Interviewer: The surface this nanobody covers on the nucleoside triphosphatase NudI is mostly loops, bordered by strands and a little helix.

The target is: MDEYVKKLRKHIGNAPLLLVAAGAIIHKNRKILLQRRADNGNWAIHGGILELGETVEETVKRELNEEIGINPTELKLYKIFSGEDMHTVYPNGDEVYFINVIFLCEGYEGELKQDNEEVIELKWFDVDNLPRDINAPVDKAILKDIEKVLL

The starting nanobody is: QVQLVETGGGLVQAGGSLRLSCAASGRVLSDRLVAWFRQAPGTEREFVALITIDGRTGYADSVKGRFVISRDNDKNMAYLQMNSLKSEDTAIYYCGALVVKKGGRVSLRDEENYWGQGTQVTVSS

Folding the sequences together gives this model.
């Protein structure tokens, strides 16, 4: 639950927020792991909004554990994304610009489970055959050059 | 309490079709995502299809092009049309009316979700 954002919205309503999120691209054998989002049915990377007092690494670790039940052991900073490509307007009218801190996750502990109670679907995709229905534009911008990076 | 009830399951020959229905006893579908899951003995439950609050659909690759999900919020109904059925489609099919949290995440354990008890689909060769 994102209590920080809820408290902010009580004061400012739908006005634009600038938020920090952190995420990870989990990859192995030239495949990346994606999850299916409930709000639009599209594929997305893993991650979420920083809580007060968290480092970006702590956010990624918490979100990976919550979303897919793993503990990352090898995180490497990939890139920080910002600007208009990180702009989102939710169906309820809430407006956010994200600073997205994205890691590559090359090692983890735990067992990936399809039925993990937090996400609708998990699937590995070949980096050269990513799904067309990626959660654009945020996730599309993040994954734009990933095939070349993971070569 | 609101209940979801699946109907339309049964025995069908490979290549045949079935239409599953998911009926809600109250008006709970209009503000929730509807999804179908299935589980065969000895396997993990798997995602089949979803339809969002605003009507967008998503499908597991194993059923894409063969299954069609739809909803009728006025009738408190959701449907799964299953065509070109294969023996590997044999499973218990469950519908869920799922709360979508901010950021698009769904917790399948959320206490505000509604689940059906499931309906058996058996595809014979």
């Amino acid at each position: 639950m994102d209590e920080y954002v809820k408290k902010l919205r009580k004061h400012i309503g739908n006005a634009p927020l600038l938020l920090v999120a952190a995420g990870a691209i989990i990859h192995k054998n030239r495949k990346i792991l994606l999850q299916r989002r409930a709000d639009n049915g599209n594929w997305a990377i893993h991650g979420g909004i920083l809580e007060l007092g968290e480092t970006v690494e702590e956010t990624v670790k918490r979100e990976l554990n919550e979303e897919i039940g793993i503990n990352p052991t090898e995180l490497k900073l990939y890139k920080i994304f910002s600007g208009e490509d990180m702009h989102t307007v939710y169906p309820n009218g809430d407006e956010v610009y994200f600073i997205n801190v994205i890691f590559l996750c090359e090692g983890y502990e735990g067992e990936l489970k399809q039925d993990n109670e937090e996400v609708i679907e998990l699937k590995w995709f070949d980096v050269d055959n990513l799904p067309r229905d990626i959660n654009a534009p945020v996730d599309k911008a993040i994954l734009k050059d990933i095939e070349k990076v993971l070569l | 309490q609101v209940q979801l009830v699946e109907t339309g399951g049964g025995l069908v020959q490979a290549g045949g079709s079935l239409r599953l229905s998911c009926a809600a006893s109250g008006r709970v579908l209009s503000d929730r995502l509807v999804a179908w899951f299935r589980q065969a003995p000895g396997t993990e439950r798997e995602f089949v299809a979803l339809i969002t609050i605003d009507g967008r659909t998503g499908y597991a690759d194993s059923v894409k092009g063969r299954f069609v999900i739809s909803r009728d919020n006025d009738k408190n109904m959701a449907y799964l049309q299953m065509n070109s059925l294969k023996s590997e489609d044999t499973a218990i099919y469950y519908c869920g009316a799922l709360v979508v949290k901010k950021g698009g995440r769904v917790s399948l354990r959320d206490e505000e979700n509604y689940w059906g008890q499931g309906t058996q689909v058996t595809v014979s060769s």

How do they meet, numbering each chain sequentially rather than by an antibody scheme?

Designer: The binder's CDRs gather around two target stretches, Arg36 to Gly41 and Gln114 to Glu121, while its framework Arg45 and Asp61 form salt bridges with the target's Asp115 and Lys123. Every structure here is predicted, and every verdict on binding is computed from those structures, not measured. Each candidate is made from the running best and compared with it.

Interviewer: What happens with R56A and K102T?

Designer: The calculation favors the pair, and both carry forward. In CDR2, Arg56 packs against the target's Asn40, which alanine only grazes. In CDR3, position 102 trades a faint touch on the target's Val5 for one on Asp2. The binder's Leu50 also stops packing on the target's Gly41. These contacts don't explain the gain.

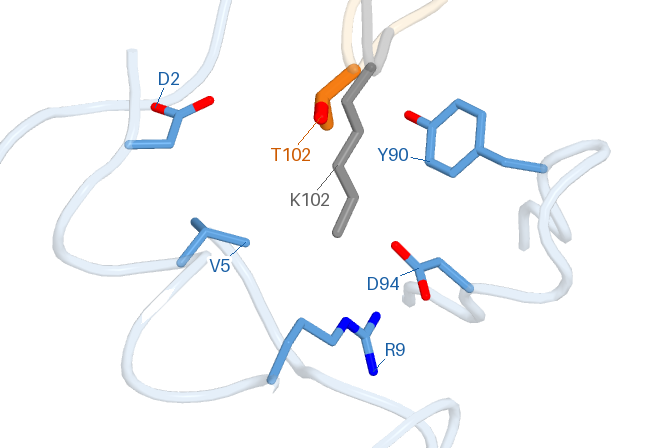
K102T near the target's Asp2, Val5 and Tyr90, with the old side chain gray, the new one orange and target residues blue. These views use one predicted model apiece and draw its polar contacts as dashes; the text goes by what most predictions agree on, which may be fewer bonds.

Interviewer: And L33W with V100W?

Designer: Strongly disfavored, with no reliable pose. Leu33 in CDR1 rests on the target's Ala38 and Ile120, and Val100 in CDR3 on Ala38 and Asp39. Two tryptophans probably crowd that shared spot.

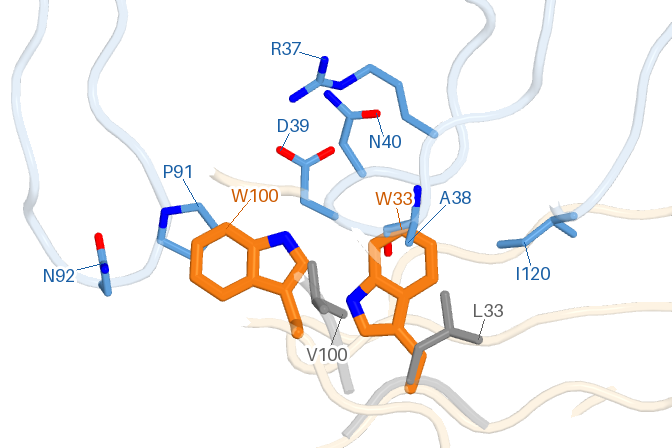
L33W and V100W, overlaid on the earlier pose, near the target's Ala38, Asp39 and Ile120.

Interviewer: How about V106Q and S107E in CDR3?

Designer: The calculation strongly disfavors them and finds no convincing placement. Val106 packs on the target's Ala38 and Ile120, and Ser107 hydrogen-bonds to its Glu118. Glutamine may suit that nonpolar patch poorly, or glutamate may repel Glu118.

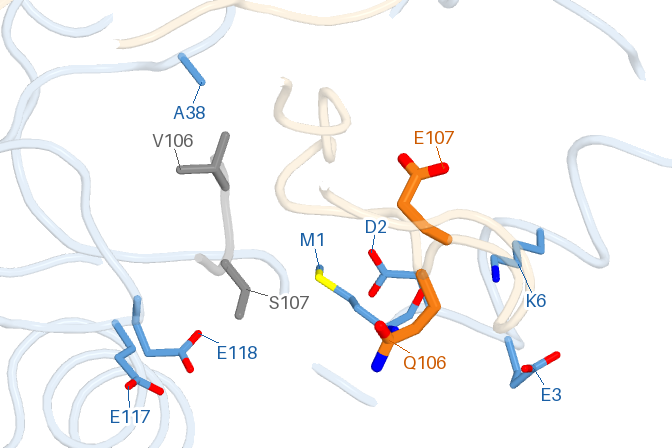
V106Q and S107E, overlaid on the earlier pose, near the target's Ala38, Glu117 and Glu118.

Interviewer: What about L50F with R105Q?

Designer: Heavily disfavored, and the binding mode becomes uncertain. Leu50 in CDR2 lies against the target's Arg36 and Ile120. Arg105 in CDR3 forms a salt bridge with the target's Glu67 and a hydrogen bond to its Gly47 backbone. Phenylalanine may be too bulky, or glutamine may reach too little, but the pair can't tell us which.

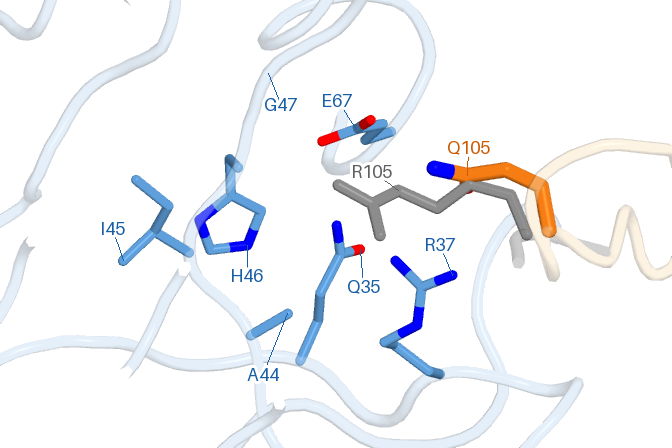
R105Q near the target's Gln35, Gly47 and Glu67.

Interviewer: And L33A with R105Y?

Designer: This candidate is favored and becomes the running best. Ala33 gives up leucine's packing and just brushes the target's Ala38. Tyr105 replaces arginine's contacts by packing on the target's Gln35 and hydrogen-bonding to its Ile45 backbone. The binder's Leu98 gains the target's Ile120, and its Leu108 gains Glu118. Neither mutation can take sole credit, but the charge at 105 appears dispensable.

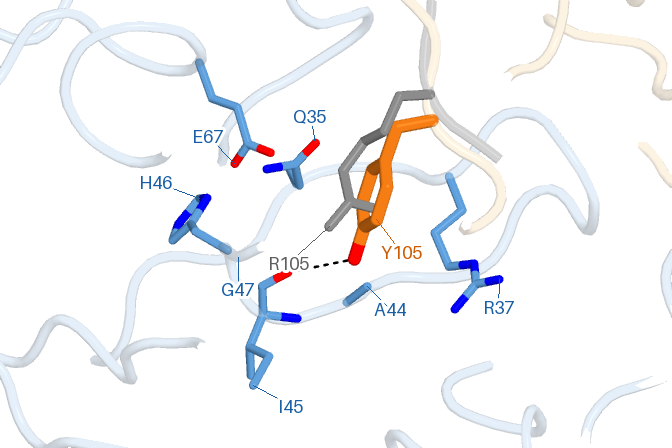
R105Y near the target's Gln35, Ile45 and Glu67.

Interviewer: What does L108K do in CDR3?

Designer: It is favored by the calculation and carries forward. Leu108 packs along the target's Glu117, Glu118 and Val119. Lysine keeps the packing and backbone pairing with Glu117 and adds hydrogen bonds to the backbone of Asn116 and Val119. Its amine plausibly suits the carbonyls of this acidic loop. The binder's Glu44 also engages the target's Lys113 and Gln114, although some contacts go, including the bond from the binder's Ser107 to Glu118.

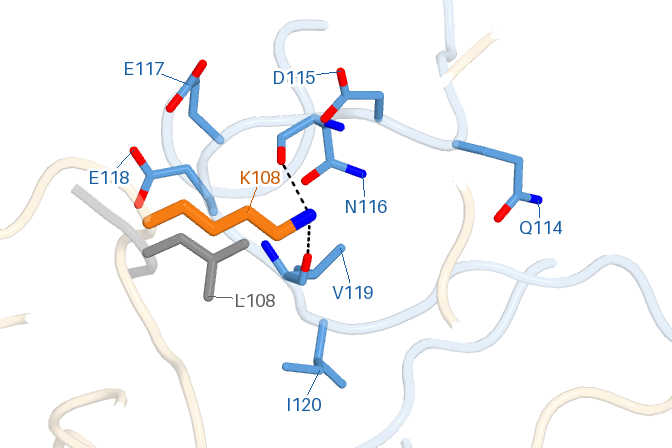
L108K beside the target's Asn116, Glu117 and Val119.

Interviewer: How do G58A and V106P fare?

Designer: They are disfavored. Ala58 in CDR2 packs on the target's Arg36, which glycine hardly reaches, but Pro106 loses valine's hold on the target's Ile120. The pose shifts, and the binder's Glu44 leaves Lys113 and Gln114. Proline's rigid backbone may reshape CDR3, though alanine could contribute too.

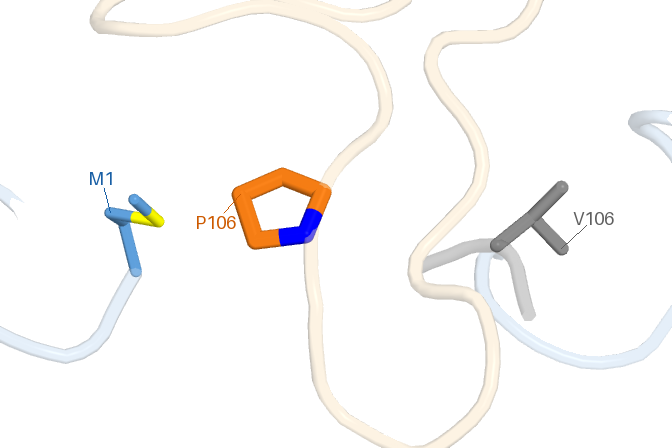
V106P near the target's Met1, with the old binder overlaid on the new pose.

Interviewer: What about L50S and R109Q?

Designer: The calculation strongly disfavors them. The binder adopts a different pose, with Ser50 on the target's Ala38, where leucine only skims the surrounding loop. Gln109 in CDR3 has no lasting contact, whereas arginine packs on the target's Glu117 and forms a salt bridge with it. Losing that charge pair is a plausible cause.

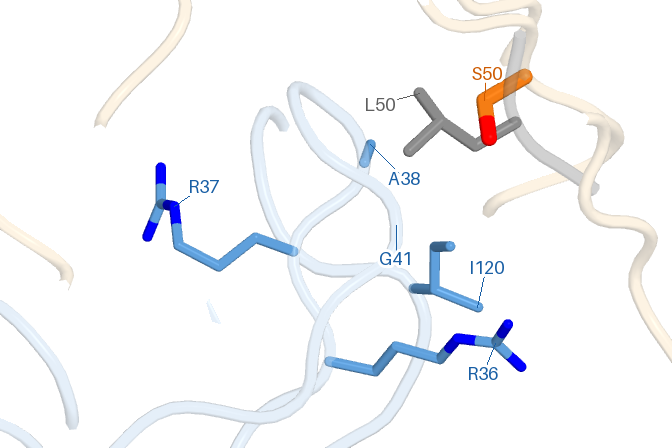
L50S near the target's Arg36, Ala38 and Ile120.

Interviewer: And L98A with G103D, both in CDR3?

Designer: Sharply disfavored, leaving no trustworthy pose. Leu98 only grazes the target's Ile120, and Gly103 its Arg37, Asp39 and Tyr90. Such light contacts explain little. The loop may depend on leucine's support or glycine's flexibility, or aspartate may sit badly near Asp39.

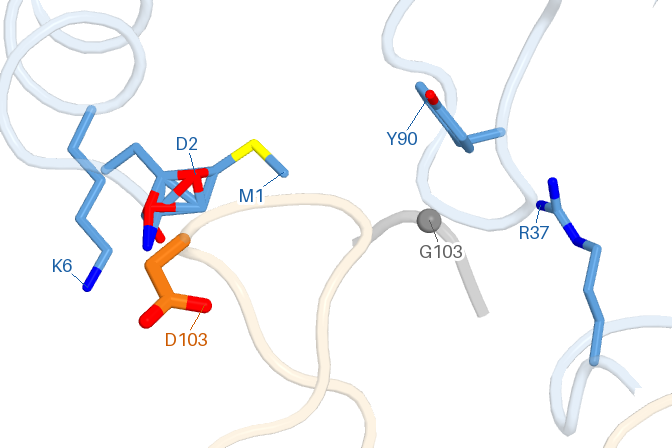
G103D, overlaid on the earlier pose, near the target's Arg37 and Tyr90.

Interviewer: What does G58E do alone?

Designer: It is strongly disfavored. Glutamate turns glycine's faint contact with the target's Arg36 into a salt bridge, but in a different pose and close to the target's like-charged Asp133. The new bridge apparently can't make up for those changes.

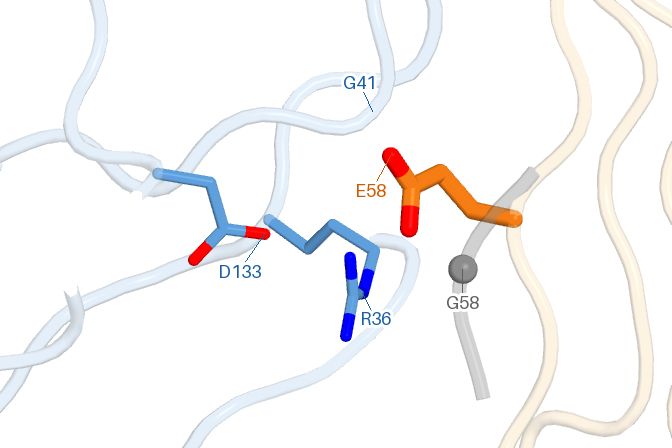
G58E near the target's Arg36 and Asp133.

Interviewer: How about A56Q and Y59W in CDR2?

Designer: The calculation disfavors this candidate. Gln56, like alanine, scarcely reaches the target's Asn40, and Trp59 keeps tyrosine's backbone hydrogen bond to the target's Arg36. The contacts offer no reason for the drop.

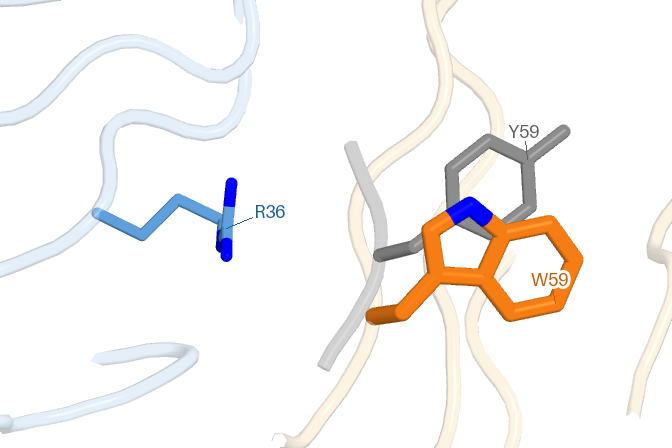
Y59W beside the target's Arg36.

Interviewer: And V100L?

Designer: Strongly disfavored. Valine packs on the target's Ala38 and Asp39, while leucine keeps only Asp39. The pose shifts, and the binder's Glu44 loses contacts with Gln114 and Asp115. One extra carbon and different branching seem enough to unsettle the fit.

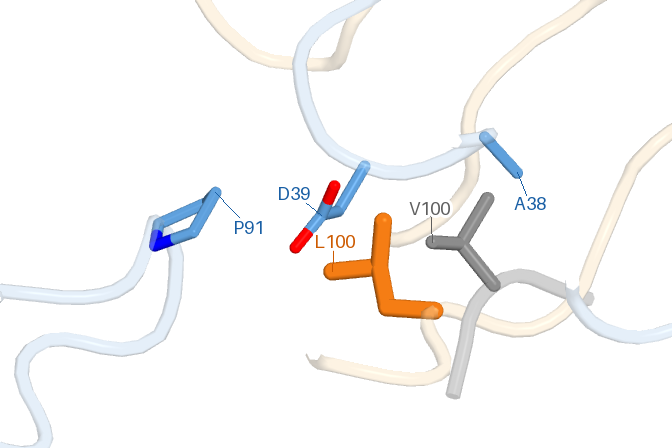
V100L near the target's Ala38, Asp39 and Pro91.

Interviewer: What happens with A35F and K108Y?

Designer: The pair is heavily disfavored, and no pose is dependable. Ala35 in CDR1 lightly touches the target's Ile120, where phenylalanine may not fit. Tyrosine also lacks the amine that likely makes lysine's bonds to the target's Asn116 and Val119 backbone. Either change could be responsible.

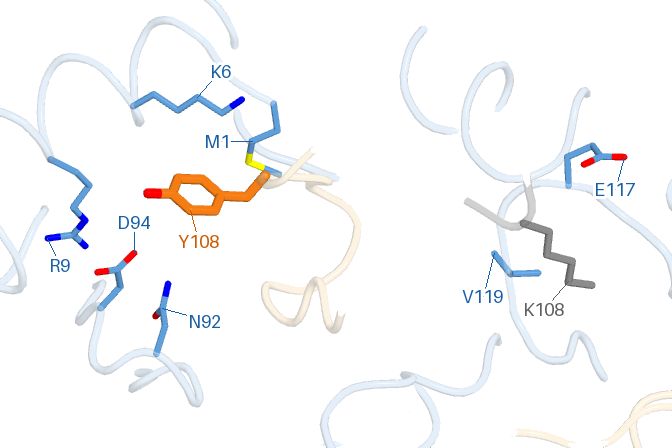
K108Y, overlaid on the earlier pose, near the target's Glu117 and Val119.

Interviewer: And T52M in CDR2?

Designer: The calculation strongly disfavors it and can't place the binder with confidence. Thr52 packs on the target's Asp39 and Asn40. That polar turn probably suits a short, hydroxyl-bearing side chain better than a long, greasy one.

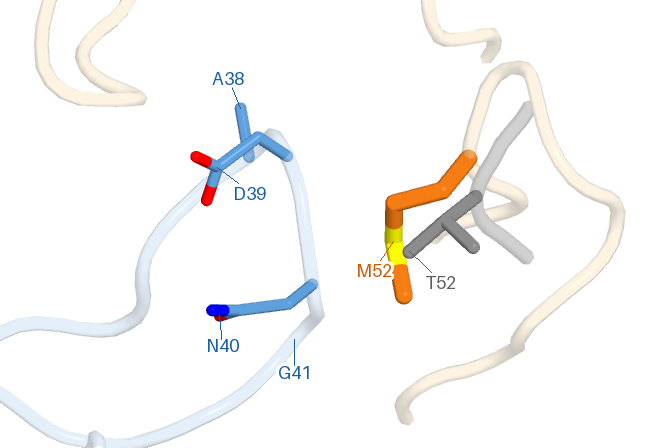
T52M near the target's Asp39 and Asn40.

Interviewer: What about A56S?

Designer: It is neither favored nor disfavored, so alanine stays. Both side chains merely brush the target's Asn40, and the hydroxyl appears to find no useful partner.

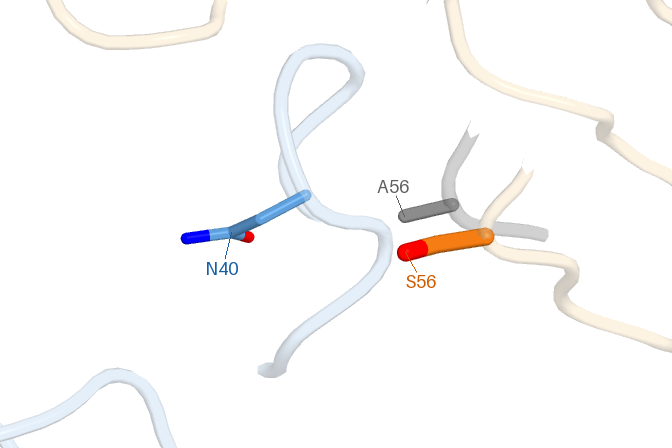
A56S beside the target's Asn40.

Interviewer: How does A35I fare?

Designer: It is strongly disfavored by the calculation. Isoleucine packs on the target's Ile120 where alanine hardly touches, and the binder's Leu50 and Lys108 gain packing too. However, its Glu44 loses the target's Lys113 and Gln114. Bulk here may improve local contact at the expense of the framework's seating.

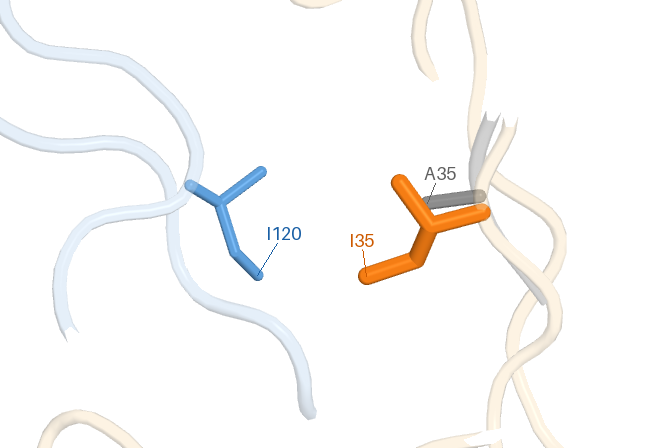
A35I beside the target's Ile120.

Interviewer: And V100H?

Designer: Strongly disfavored. Histidine keeps the target's Asp39 and reaches Tyr90 and Pro91, but gives up Ala38. The pose shifts, and the binder's Glu44 comes away from Lys113 and Gln114. As with leucine, a larger side chain seems to displace the binder.

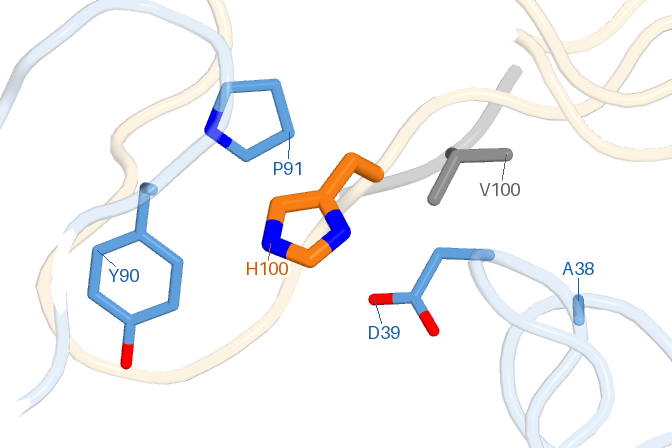
V100H near the target's Ala38, Asp39, Tyr90 and Pro91.

Interviewer: Which design comes out best overall?

Designer: The one carrying L33A, R56A, K102T, R105Y and L108K. The calculation strongly favors it over the start, though its predicted interface is only moderately confident. In this model, the binder's Thr102 packs on the target's Tyr90, and its Tyr105 hydrogen-bonds to Glu67 and the Gly47 backbone.

Its sequence is: QVQLVETGGGLVQAGGSLRLSCAASGRVLSDRAVAWFRQAPGTEREFVALITIDGATGYADSVKGRFVISRDNDKNMAYLQMNSLKSEDTAIYYCGALVVKTGGYVSKRDEENYWGQGTQVTVSS

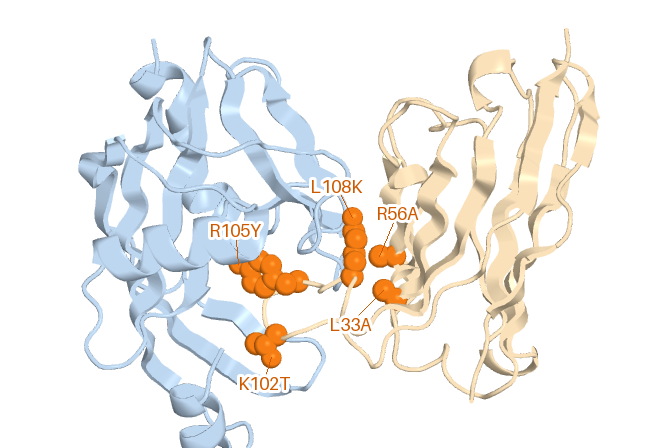
The final complex, with the target pale blue, the binder pale orange and side chains that differ from the start as orange spheres.

Interviewer: So what does this target want from a binder?

Designer: Along the target's acidic Asp115 to Glu118 loop, the predictions favor positive side chains: Lys108 for backbone hydrogen bonds, and Arg45 and Arg109 for salt bridges. The binder's framework adds Glu44 against Lys113 to Asp115, and Asp61 against Lys123. Several disfavored candidates loosen that Glu44 contact.

At the target's Arg36 to Asn40 stretch, they favor compact residues, Thr52 and Val100, with backbone bonds from Tyr59 and Gly104. The target's Ile120 takes nonpolar packing from Phe47 and Val106. Tyrosine at binder position 105 offers a ring and a hydroxyl near the target's Gln35 and Glu67, though it is favored only in combination with Ala33. Position 56 accepts alanine or serine.

The predictions argue against added bulk at binder positions 35, 52 and 100, and against glutamate at 58. They favor keeping the whole binder seated over winning a local contact that disturbs the rest.